Sequence variants of a minibinder against a DUF192 domain-containing protein

Target, a DUF192 domain-containing protein from Alphaproteobacteria: MKNYIYILIFISITFTNANANEITFQNSSLTIQTKNSEYIFNIEIAVTEKERSRGLMYRKELKQTEGMLFLYPEKQIIKMWMKNTLIPLDMIFINNNGKIIDIFKMTIPKDLTPIGPDVKLKGVLEINGGLTSYLNINKGDFIIHPSLSGK

Starting binder, 73 residues: ESTFKVKFNFSEEALERDIEELFDMAKNYAETAEEKEYIAKQLKFLLERSKFGEKYKKEFEELEKIIEEEKKQ

The predicted pose of the binder on its target:
């Protein structure tokens, strides 16, 4: 009589419900370099379409030294919105070398109006509304991050 | 948690305009007490770290009262 020992390898695939709808962003830091000062921010990076579409939606807070850097694989015309976004933001539009090309201040929560200049750019940094005025961050200043080296 | 050192190398007009816009958002765009609280956190940050704290003290206190009353409903 042949005895077969079935070794059932239970590969425990733990799917949490959060994995189906949860997005985890990579953390990094960047420097905003102005004429007179440098400011270090602790940021999340949105690089995939799914990450960029989520953005800062549903966030109940954003610390003053925090933000989100949205990066696109190729330079393109970028339009942002405040859909499902509950806090006012300053949106900083940057080229592939990290130069600040335009700033849209004090974006209105939940407003669906598209925001952005009609020029091809590499990314957007979103920070709390009012910080660009408070820190004197202007067009022509630079964001220093490895992802913005012109490649 | 890091915080910025206070630096006033900005246009005071630009910062004051941003403060006034935050008050307007709290009055005219925010729909719930929770939404008003987010705006009030940013207002508090800017007012405490600028010369505008005294000028807008009463208006900020009125906003806090509105938020507190709405939480009780």
């Amino acid at each position: 009589m042949k005895n077969y020992i079935y070794i059932l390898i239970f590969i425990s695939i733990t799917f949490t419900n959060a994995n189906a709808n949860e997005i985890t962003f990579q953390n990094s830091s960047l420097t905003i370099q102005t004429k007179n000062s440098e400011y270090i921010f602790n940021i999340e990076i949105a690089v995939t379409e799914k990450e960029r579409s989520r953005g800062l939606m549903y966030r109940k807070e954003l610390k003053q030294t925090e933000g989100m850097l949205f990066l696109y694989p190729e330079k393109q015309i970028i339009k942002m919105w405040m859909k499902n976004t509950l806090i006012p933001l300053d949106m900083i539009f940057i080229n592939n070398n990290g130069k600040i090309i335009d700033i849209f201040k004090m974006t209105i929560p939940k407003d669906l109006t598209p925001i952005g200049p009609d020029v091809k750019l590499k990314g957007v940094l979103e920070i709390n509304g009012g910080l660009t005025s408070y820190l004197n961050i202007n067009k022509g200043d630079f964001i220093i991050h490895p992802s913005l080296s012109g490649k | 948690e890091s915080t910025f050192k206070v630096k006033f190398n900005f246009s005071e007009e630009a910062l004051e305009r941003d403060i006034e816009e935050l008050f307007d958002m709290a009055k005219n765009y925010a729909e719930t007490a929770e939404e008003k609280e987010y705006i009030a956190k940013q207002l508090k940050f800017l007012l405490e770290r600028s010369k505008f704290g005294e000028k807008y003290k009463k208006e900020f206190e009125e906003l806090e009262k509105i938020i507190e009353e709405e939480k009780k409903q």

The site has two largely nonpolar patches. Target Pro88, Met106 and Ile108 lie against the binder's first helix, while target Tyr39, Phe41, Tyr134 and Leu135 meet its N-terminal loop, with Tyr134 also touching the first and second helices. Target Gln64, Ser133 and the Gly129 backbone offer hydrogen bonds, and target Lys60 and Lys110 supply positive charge. All structures and binding effects here are model predictions, with no experimental measurement behind them.

Each mutant is made from the baseline, the best design so far, and compared with it. Changes always refer to binder residues.

Mutant: M25F; predicted classification: affinity-reducing. Binder Met25, in the first helix, rests against target Pro88, Met106 and Ile108. With phenylalanine there, the model finds no reliable placement for the binder. Both side chains are hydrophobic, so the likely problem is shape: a broad, rigid ring may not fit where an aliphatic chain does. The starting design remains the baseline.

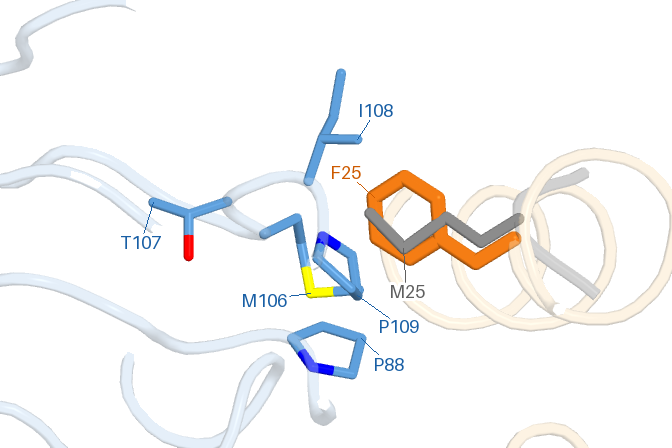
M25F beside target Pro88, Met106 and Ile108, with the old side chain in gray, the new one in orange and target residues in blue. The close-ups each come from a single predicted structure, whose polar contacts are dashed; only those that persist from model to model count as bonds in the text.

There is reason to expect that E21Q with F45Q makes binding to the target much weaker. In the baseline, binder Glu21 touches target Met106 from the first helix, and binder Phe45 lies against target Gln64 and Tyr134 from the second. The mutant has no dependable bound structure. Replacing an aromatic neighbour of Tyr134 with a polar amide is a plausible cost, though the two changes cannot be separated. Neither is kept.

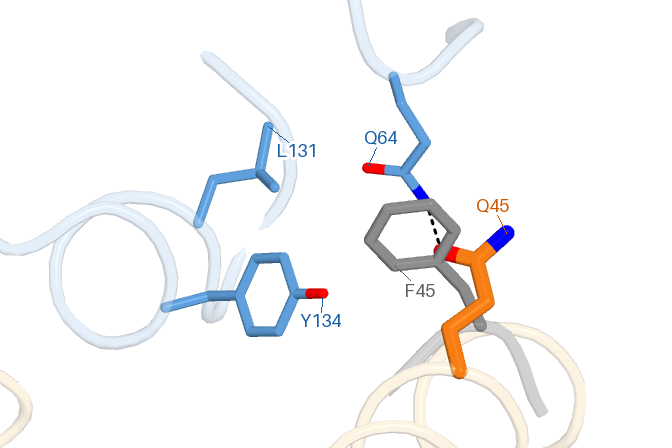
F45Q with target Gln64, Leu131 and Tyr134.

The T3E, N9K, Q42G, R49N variant is one to drop; it is predicted to bind far worse. Before the changes, binder Thr3 grazes target Thr65, the backbone of binder Asn9 hydrogen-bonds to target Asn136, and binder Arg49 leans on target Tyr134. Binder Gln42, in the second helix, hydrogen-bonds to target Gln64 and the Gly129 backbone while touching Asn128. Glycine cannot supply those side-chain bonds and tends to destabilize helices, making Q42G a suspect, but the mutant complex is too uncertain to inspect.

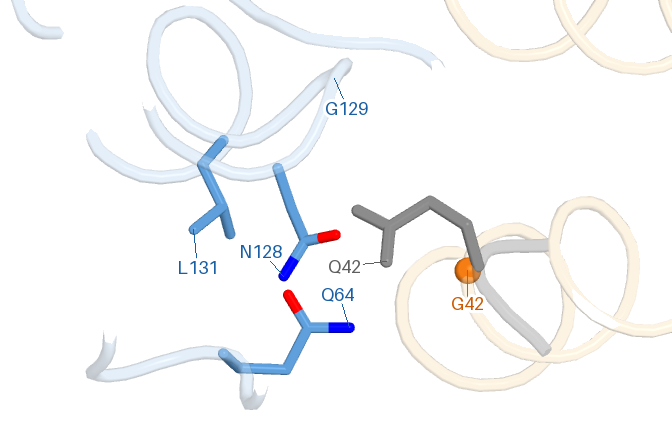
Q42G with target Gln64, Asn128 and Gly129.

Within the binder, the E35K change sharply decreases its predicted affinity for the target. Binder Glu35, in the second helix, forms a salt bridge with target Lys110. Reversing the charge would put two lysines close together, and the model no longer settles on a binding mode. Repulsion is a reasonable explanation, although this mutant alone cannot distinguish it from loss of the bridge. Glu35 stays.

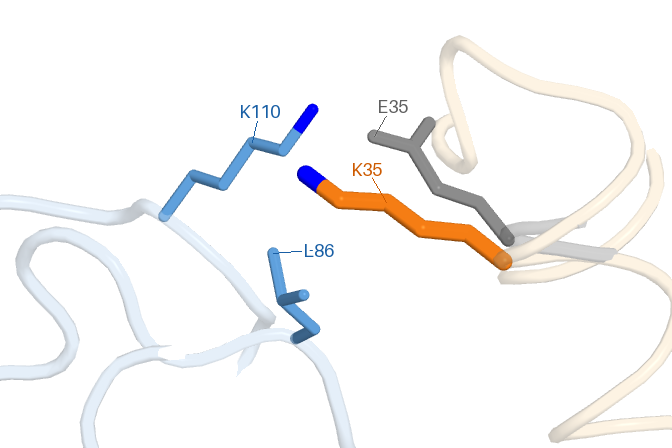
E35K laid onto the earlier design's pose, near target Leu86 and Lys110.

The model suggests that N9H, D18E, E21L and F45S together leave affinity far lower than before. Binder Asp18, in the first helix, hydrogen-bonds to target Ser133 and fits against Met106 and Gly130, a geometry that the longer glutamate may not reproduce. Serine at binder position 45 removes the ring beside target Tyr134. The other changes affect residues contacting target Asn136 and Met106. With no trustworthy structure for the mutant, the loss cannot be apportioned, and the baseline holds.

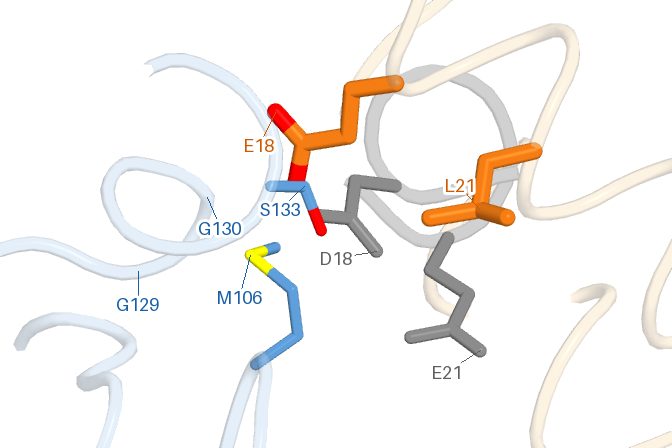
D18E and E21L with target Met106, Gly130 and Ser133.

Mutant: K5V with F45T; predicted classification: strongly affinity-reducing. Binder Lys5, in the N-terminal loop, makes no lasting contact with the target, so suspicion falls on Phe45. Threonine is too short to cover target Gln64 and Tyr134 as the ring does, and it is less suited to a helix. The mutant cannot be placed with confidence, and an indirect effect of K5V remains possible. Both changes are discarded.

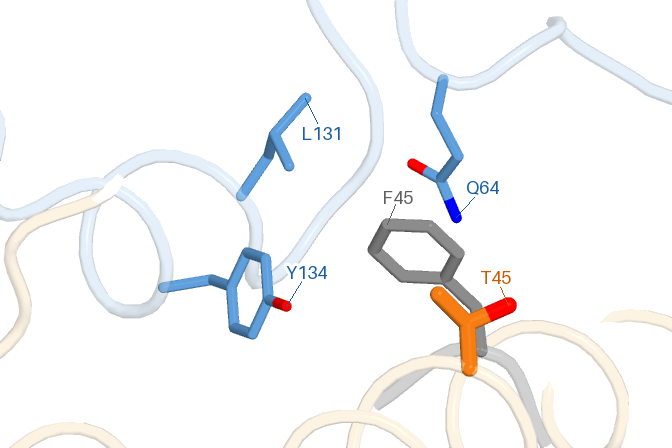
F45T with target Gln64, Leu131 and Tyr134.

There is reason to expect that E31V with L46V makes binding much weaker. Binder Glu31, in the loop between the first two helices, pairs with target Lys110, and binder Leu46, in the second helix, contacts target Tyr134. The valines remove a charge at one position and shorten the nonpolar reach at the other. Either could matter, and the bound arrangement is unresolved. The starting design is still the baseline.

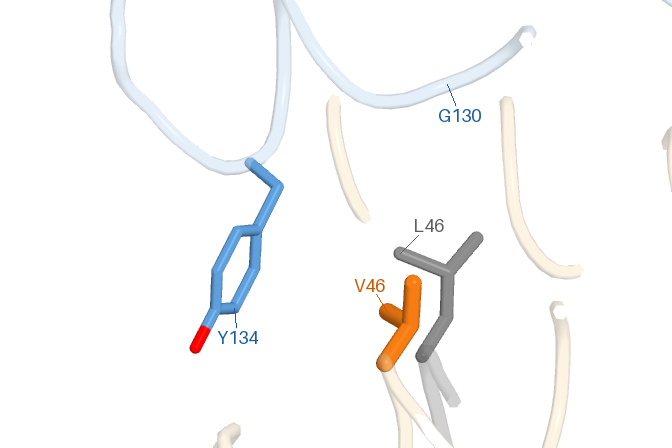
L46V with target Gly130 and Tyr134.

The F8P variant is a keeper; it is predicted to bind the target far better. Binder Phe8 has no steady contact despite its size, whereas proline at this loop position sits against target Tyr134 and Leu135. Binder Phe4 also gains a contact with target Leu131. Proline restricts the backbone, so it may hold the loop in a shape that suits this patch while contributing a compact nonpolar ring. F8P enters the baseline.

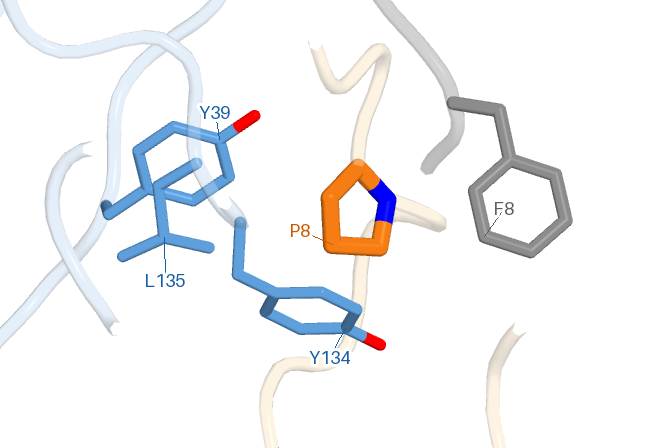
F8P near target Tyr39, Tyr134 and Leu135, with the old binder laid onto the new pose.

Within the binder, the combined F10H, M25E, E34Q and L46I changes greatly decrease computed affinity. Binder His10 keeps the contact with target Tyr134 and adds a hydrogen bond to its backbone, but the other positions loosen. Binder Glu25 only skims the target patch around Pro88, Met106 and Ile108, where a carboxylate is probably a poor substitute for methionine. Binder Gln34 loses the salt bridge to target Lys60, and binder Ile46 gives up target Tyr134 and merely brushes Gly130. The cost may be shared, and none of the changes is kept.

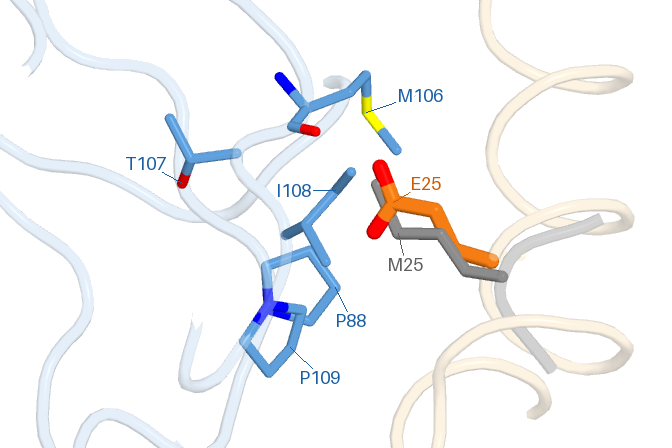
M25E with target Pro88, Met106, Ile108 and Pro109.

The model suggests that P8V with E35Q leaves affinity lower than before. Binder Val8 still reaches target Tyr134 but no longer Leu135, and it lacks proline's backbone constraint. Binder Gln35 makes only glancing contact with target Leu86, Pro109 and Lys110 in place of the salt bridge. The result fits a role for proline in shaping the loop, without isolating it. The baseline retains Pro8 and Glu35.

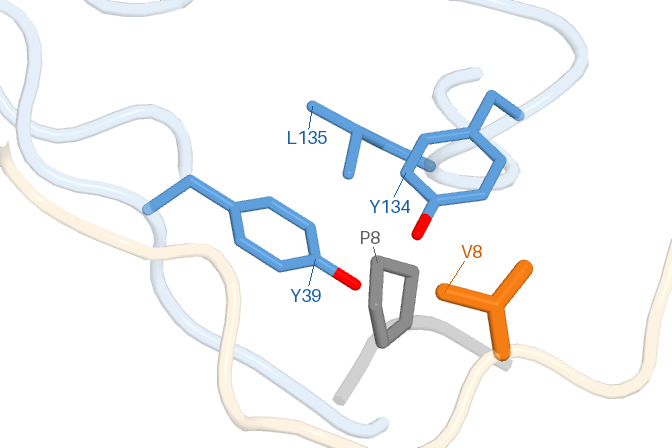
P8V with target Tyr39, Tyr134 and Leu135.

Mutant: E31D; predicted classification: about affinity-neutral. Binder Asp31 forms a salt bridge with target Lys110, just as glutamate does. The binder loop and the flexible target lysine can presumably absorb the loss of one methylene group. With no clear gain, Glu31 stays.

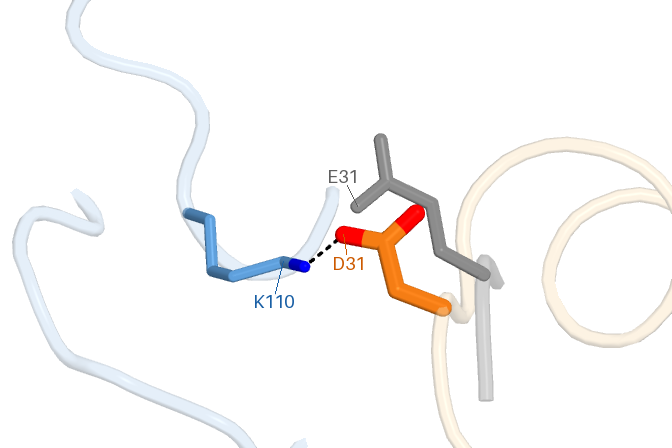
E31D with target Lys110.

There is reason to expect that S2E with Y38I makes binding stronger. Near the binder's N terminus, Ser2 only brushes target Lys63, Gln64 and Thr65, while the longer Glu2 hydrogen-bonds to Thr65. In the second helix, binder Tyr38 contacts target Lys60 and Leu86 in the current baseline; isoleucine keeps both and adds Ile87. The branched side chain may fit these aliphatic neighbours better, but the hydrogen bond could also account for the gain. Both changes are carried forward.

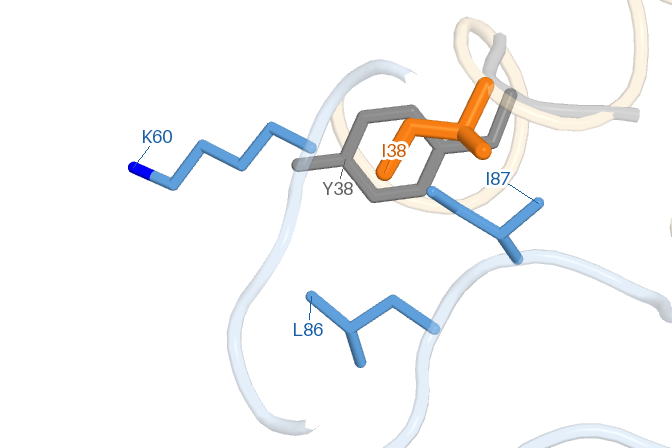
Y38I with target Lys60, Leu86 and Ile87.

The V6W, P8Y, A14Q, Q42N variant is dropped; its modelled binding is far worse. Binder Trp6 and Tyr8 find no stable contact, so the light touch of Val6 and the packing of Pro8 both disappear. Binder Phe4 also loses target Tyr39, Phe41 and Gln64, suggesting a displaced loop. Binder Asn42 keeps the hydrogen bond to the target Gly129 backbone but loses Gln64 and Asn128, probably because it is shorter. A new hydrogen bond from binder Gln14 to target Lys105, and a contact from binder Leu46 to target Gly130, evidently do not compensate.

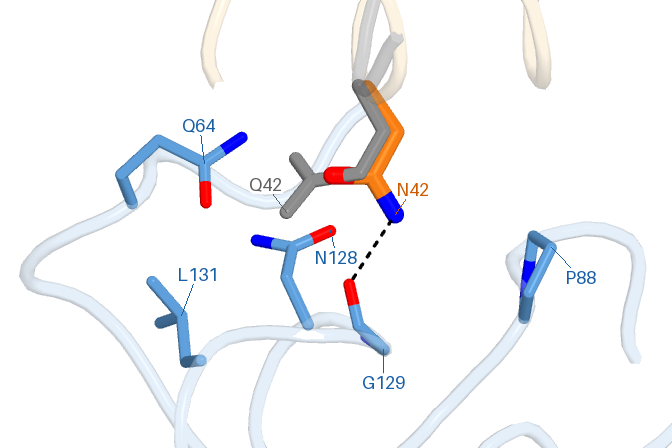
Q42N with target Gln64, Asn128 and Gly129.

Within the binder, F10Y, S11N, E21M and M25I together increase predicted affinity. In the loop, binder Tyr10 keeps the contact with target Tyr134, and binder Asn11 keeps a backbone-to-backbone hydrogen bond with target Ser133. More shifts in the first helix: binder Met21 reaches target Ile108 as well as Met106, while binder Ile25 retains target Pro88 and Met106 and trades Ile108 for Pro109. Binder Glu35 also picks up target Leu86. Fuller nonpolar coverage of the Met106 patch is a plausible reason, though no single change can be credited. All four join the baseline.

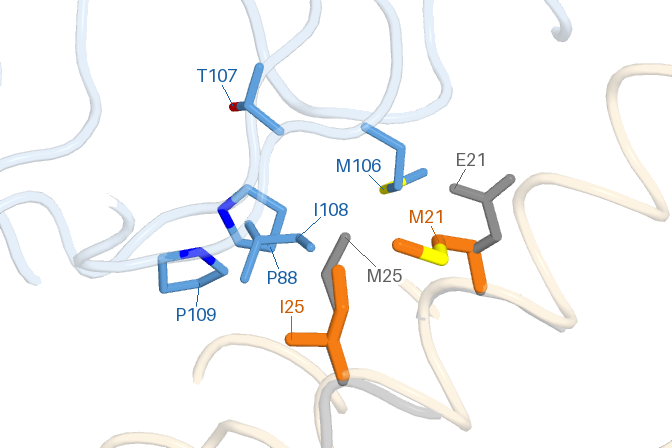
M25I and E21M with target Pro88, Met106, Ile108 and Pro109.

The model suggests that T3P, D18F, E34Y and Q42I leave affinity much lower than before. Binder Thr3 has little contact to lose, but the other changes remove polar links: binder Asp18 to target Ser133, binder Glu34 to target Lys60, and binder Gln42 to target Gln64 and Gly129. Asp18 does sit near the like charge of target Asp90, yet any relief from removing it fails to rescue this combination. No convincing complex emerges, perhaps because bulky or nonpolar groups crowd these polar partners. The baseline is unchanged.

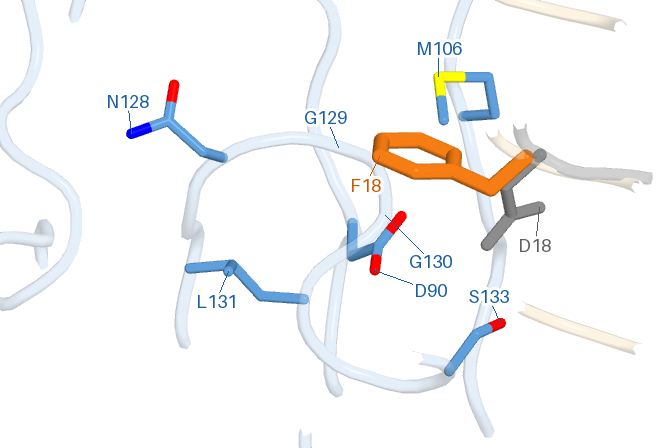
D18F laid onto the earlier design's pose, near target Asp90, Met106, Gly130 and Ser133.

Mutant: N11Y, D18E, I25M and F45P; predicted classification: strongly affinity-reducing. The binder sits differently on the target. Binder Tyr11 leaves target Ser133 for Pro88 and Gly129, and binder Glu18 exchanges the Ser133 hydrogen bond for a salt bridge with target Lys105. Binder Met25 has no steady contact, and binder Pro45 meets target Ile108 instead of Gln64 and Tyr134. Proline may distort the second helix as well as removing the aromatic ring. Since Met25 makes contact in earlier designs, its detachment probably follows from the rearrangement. Nothing is carried forward.

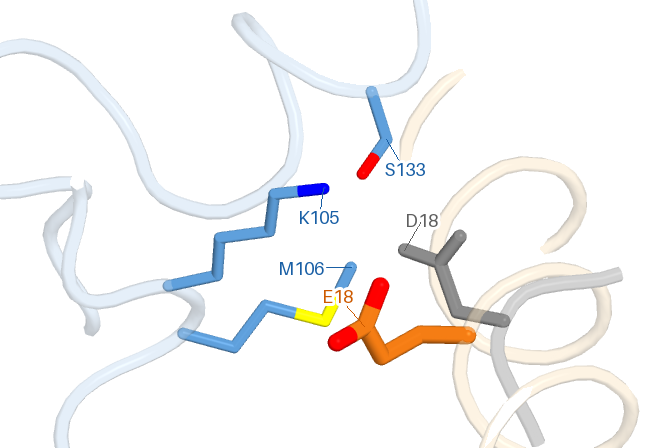
D18E near target Lys105, Met106 and Ser133, with the old binder laid onto the new pose.

There is reason to expect that R49N makes binding neither much stronger nor much weaker. Binder Asn49, in the second helix, touches target Tyr134 as arginine does, so this contact appears to need neither length nor charge. This also suggests that R49N is not the main cost in its earlier combination with T3E, N9K and Q42G, although the background differs. Arg49 stays.

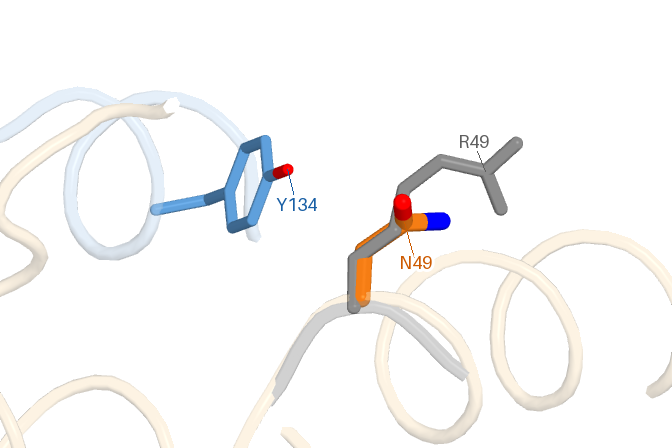
R49N with target Tyr134.

The E35A variant shows no real gain or loss in predicted binding. Binder Ala35 gives up the contact with target Leu86 and the salt bridge with Lys110, and the bridge from binder Glu31 to Lys110 goes too. A salt bridge appears between binder Lys41 and target Glu61, which may compensate. Set beside E35K, this suggests that removing the negative charge is tolerable while introducing a positive one is costly. The baseline keeps Glu35.

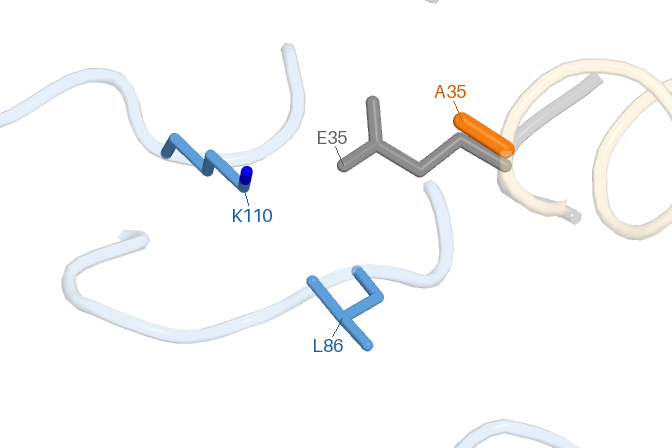
E35A with target Leu86 and Lys110.

The best design overall carries S2E, F8P, F10Y, S11N, E21M, M25I and Y38I. It is predicted to bind far better than the start, with a confidently modelled interface.

Final sequence: EETFKVKPNYNEEALERDIEMLFDIAKNYAETAEEKEIIAKQLKFLLERSKFGEKYKKEFEELEKIIEEEKKQ

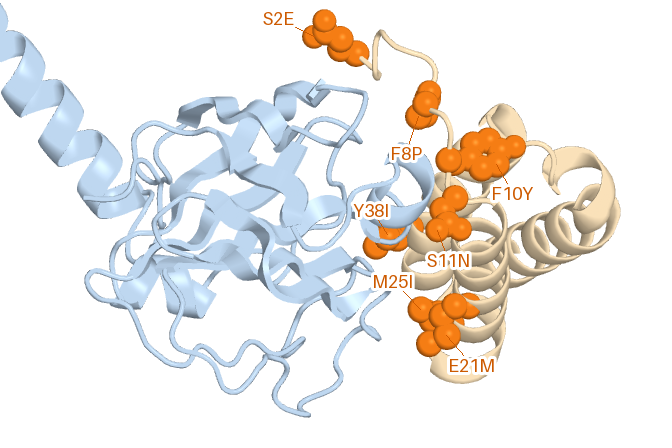
The whole final complex, with the target in pale blue, the binder in pale orange and side chains that differ from the start as orange spheres.

The predictions favor a binder that surrounds target Tyr134 and covers the nonpolar surface beside it. Proline at binder position 8 has the clearest support, as the only gain traced to a single change. Binder Phe4 spreads over target Tyr39, Phe41, Leu131 and Leu135, while binder Tyr10, Leu15, Phe45 and Leu46 gather around Tyr134. Aromatic residues at position 8 fail to engage, and every mutant replacing Phe45 or Leu46 fares far worse, though always alongside other changes.

Over target Pro88, Met106 and Ile108, the predictions favor nonaromatic hydrophobic side chains, such as binder Met21 and Ile25, with binder Ile38 against target Leu86 and Ile87. They also favor keeping binder Asp18 and Gln42, whose lengths appear suited to hydrogen bonds with target Ser133, Gln64 and Gly129, and binder Glu34 opposite target Lys60; this evidence too comes from combined changes. There is more latitude at binder positions 31, 35 and 49, which accept aspartate, alanine and asparagine respectively. The model argues against lysine at 35 facing target Lys110, against phenylalanine and probably a negative charge at 25, and, less directly, against glycine at 42 or proline at 45 in the second helix.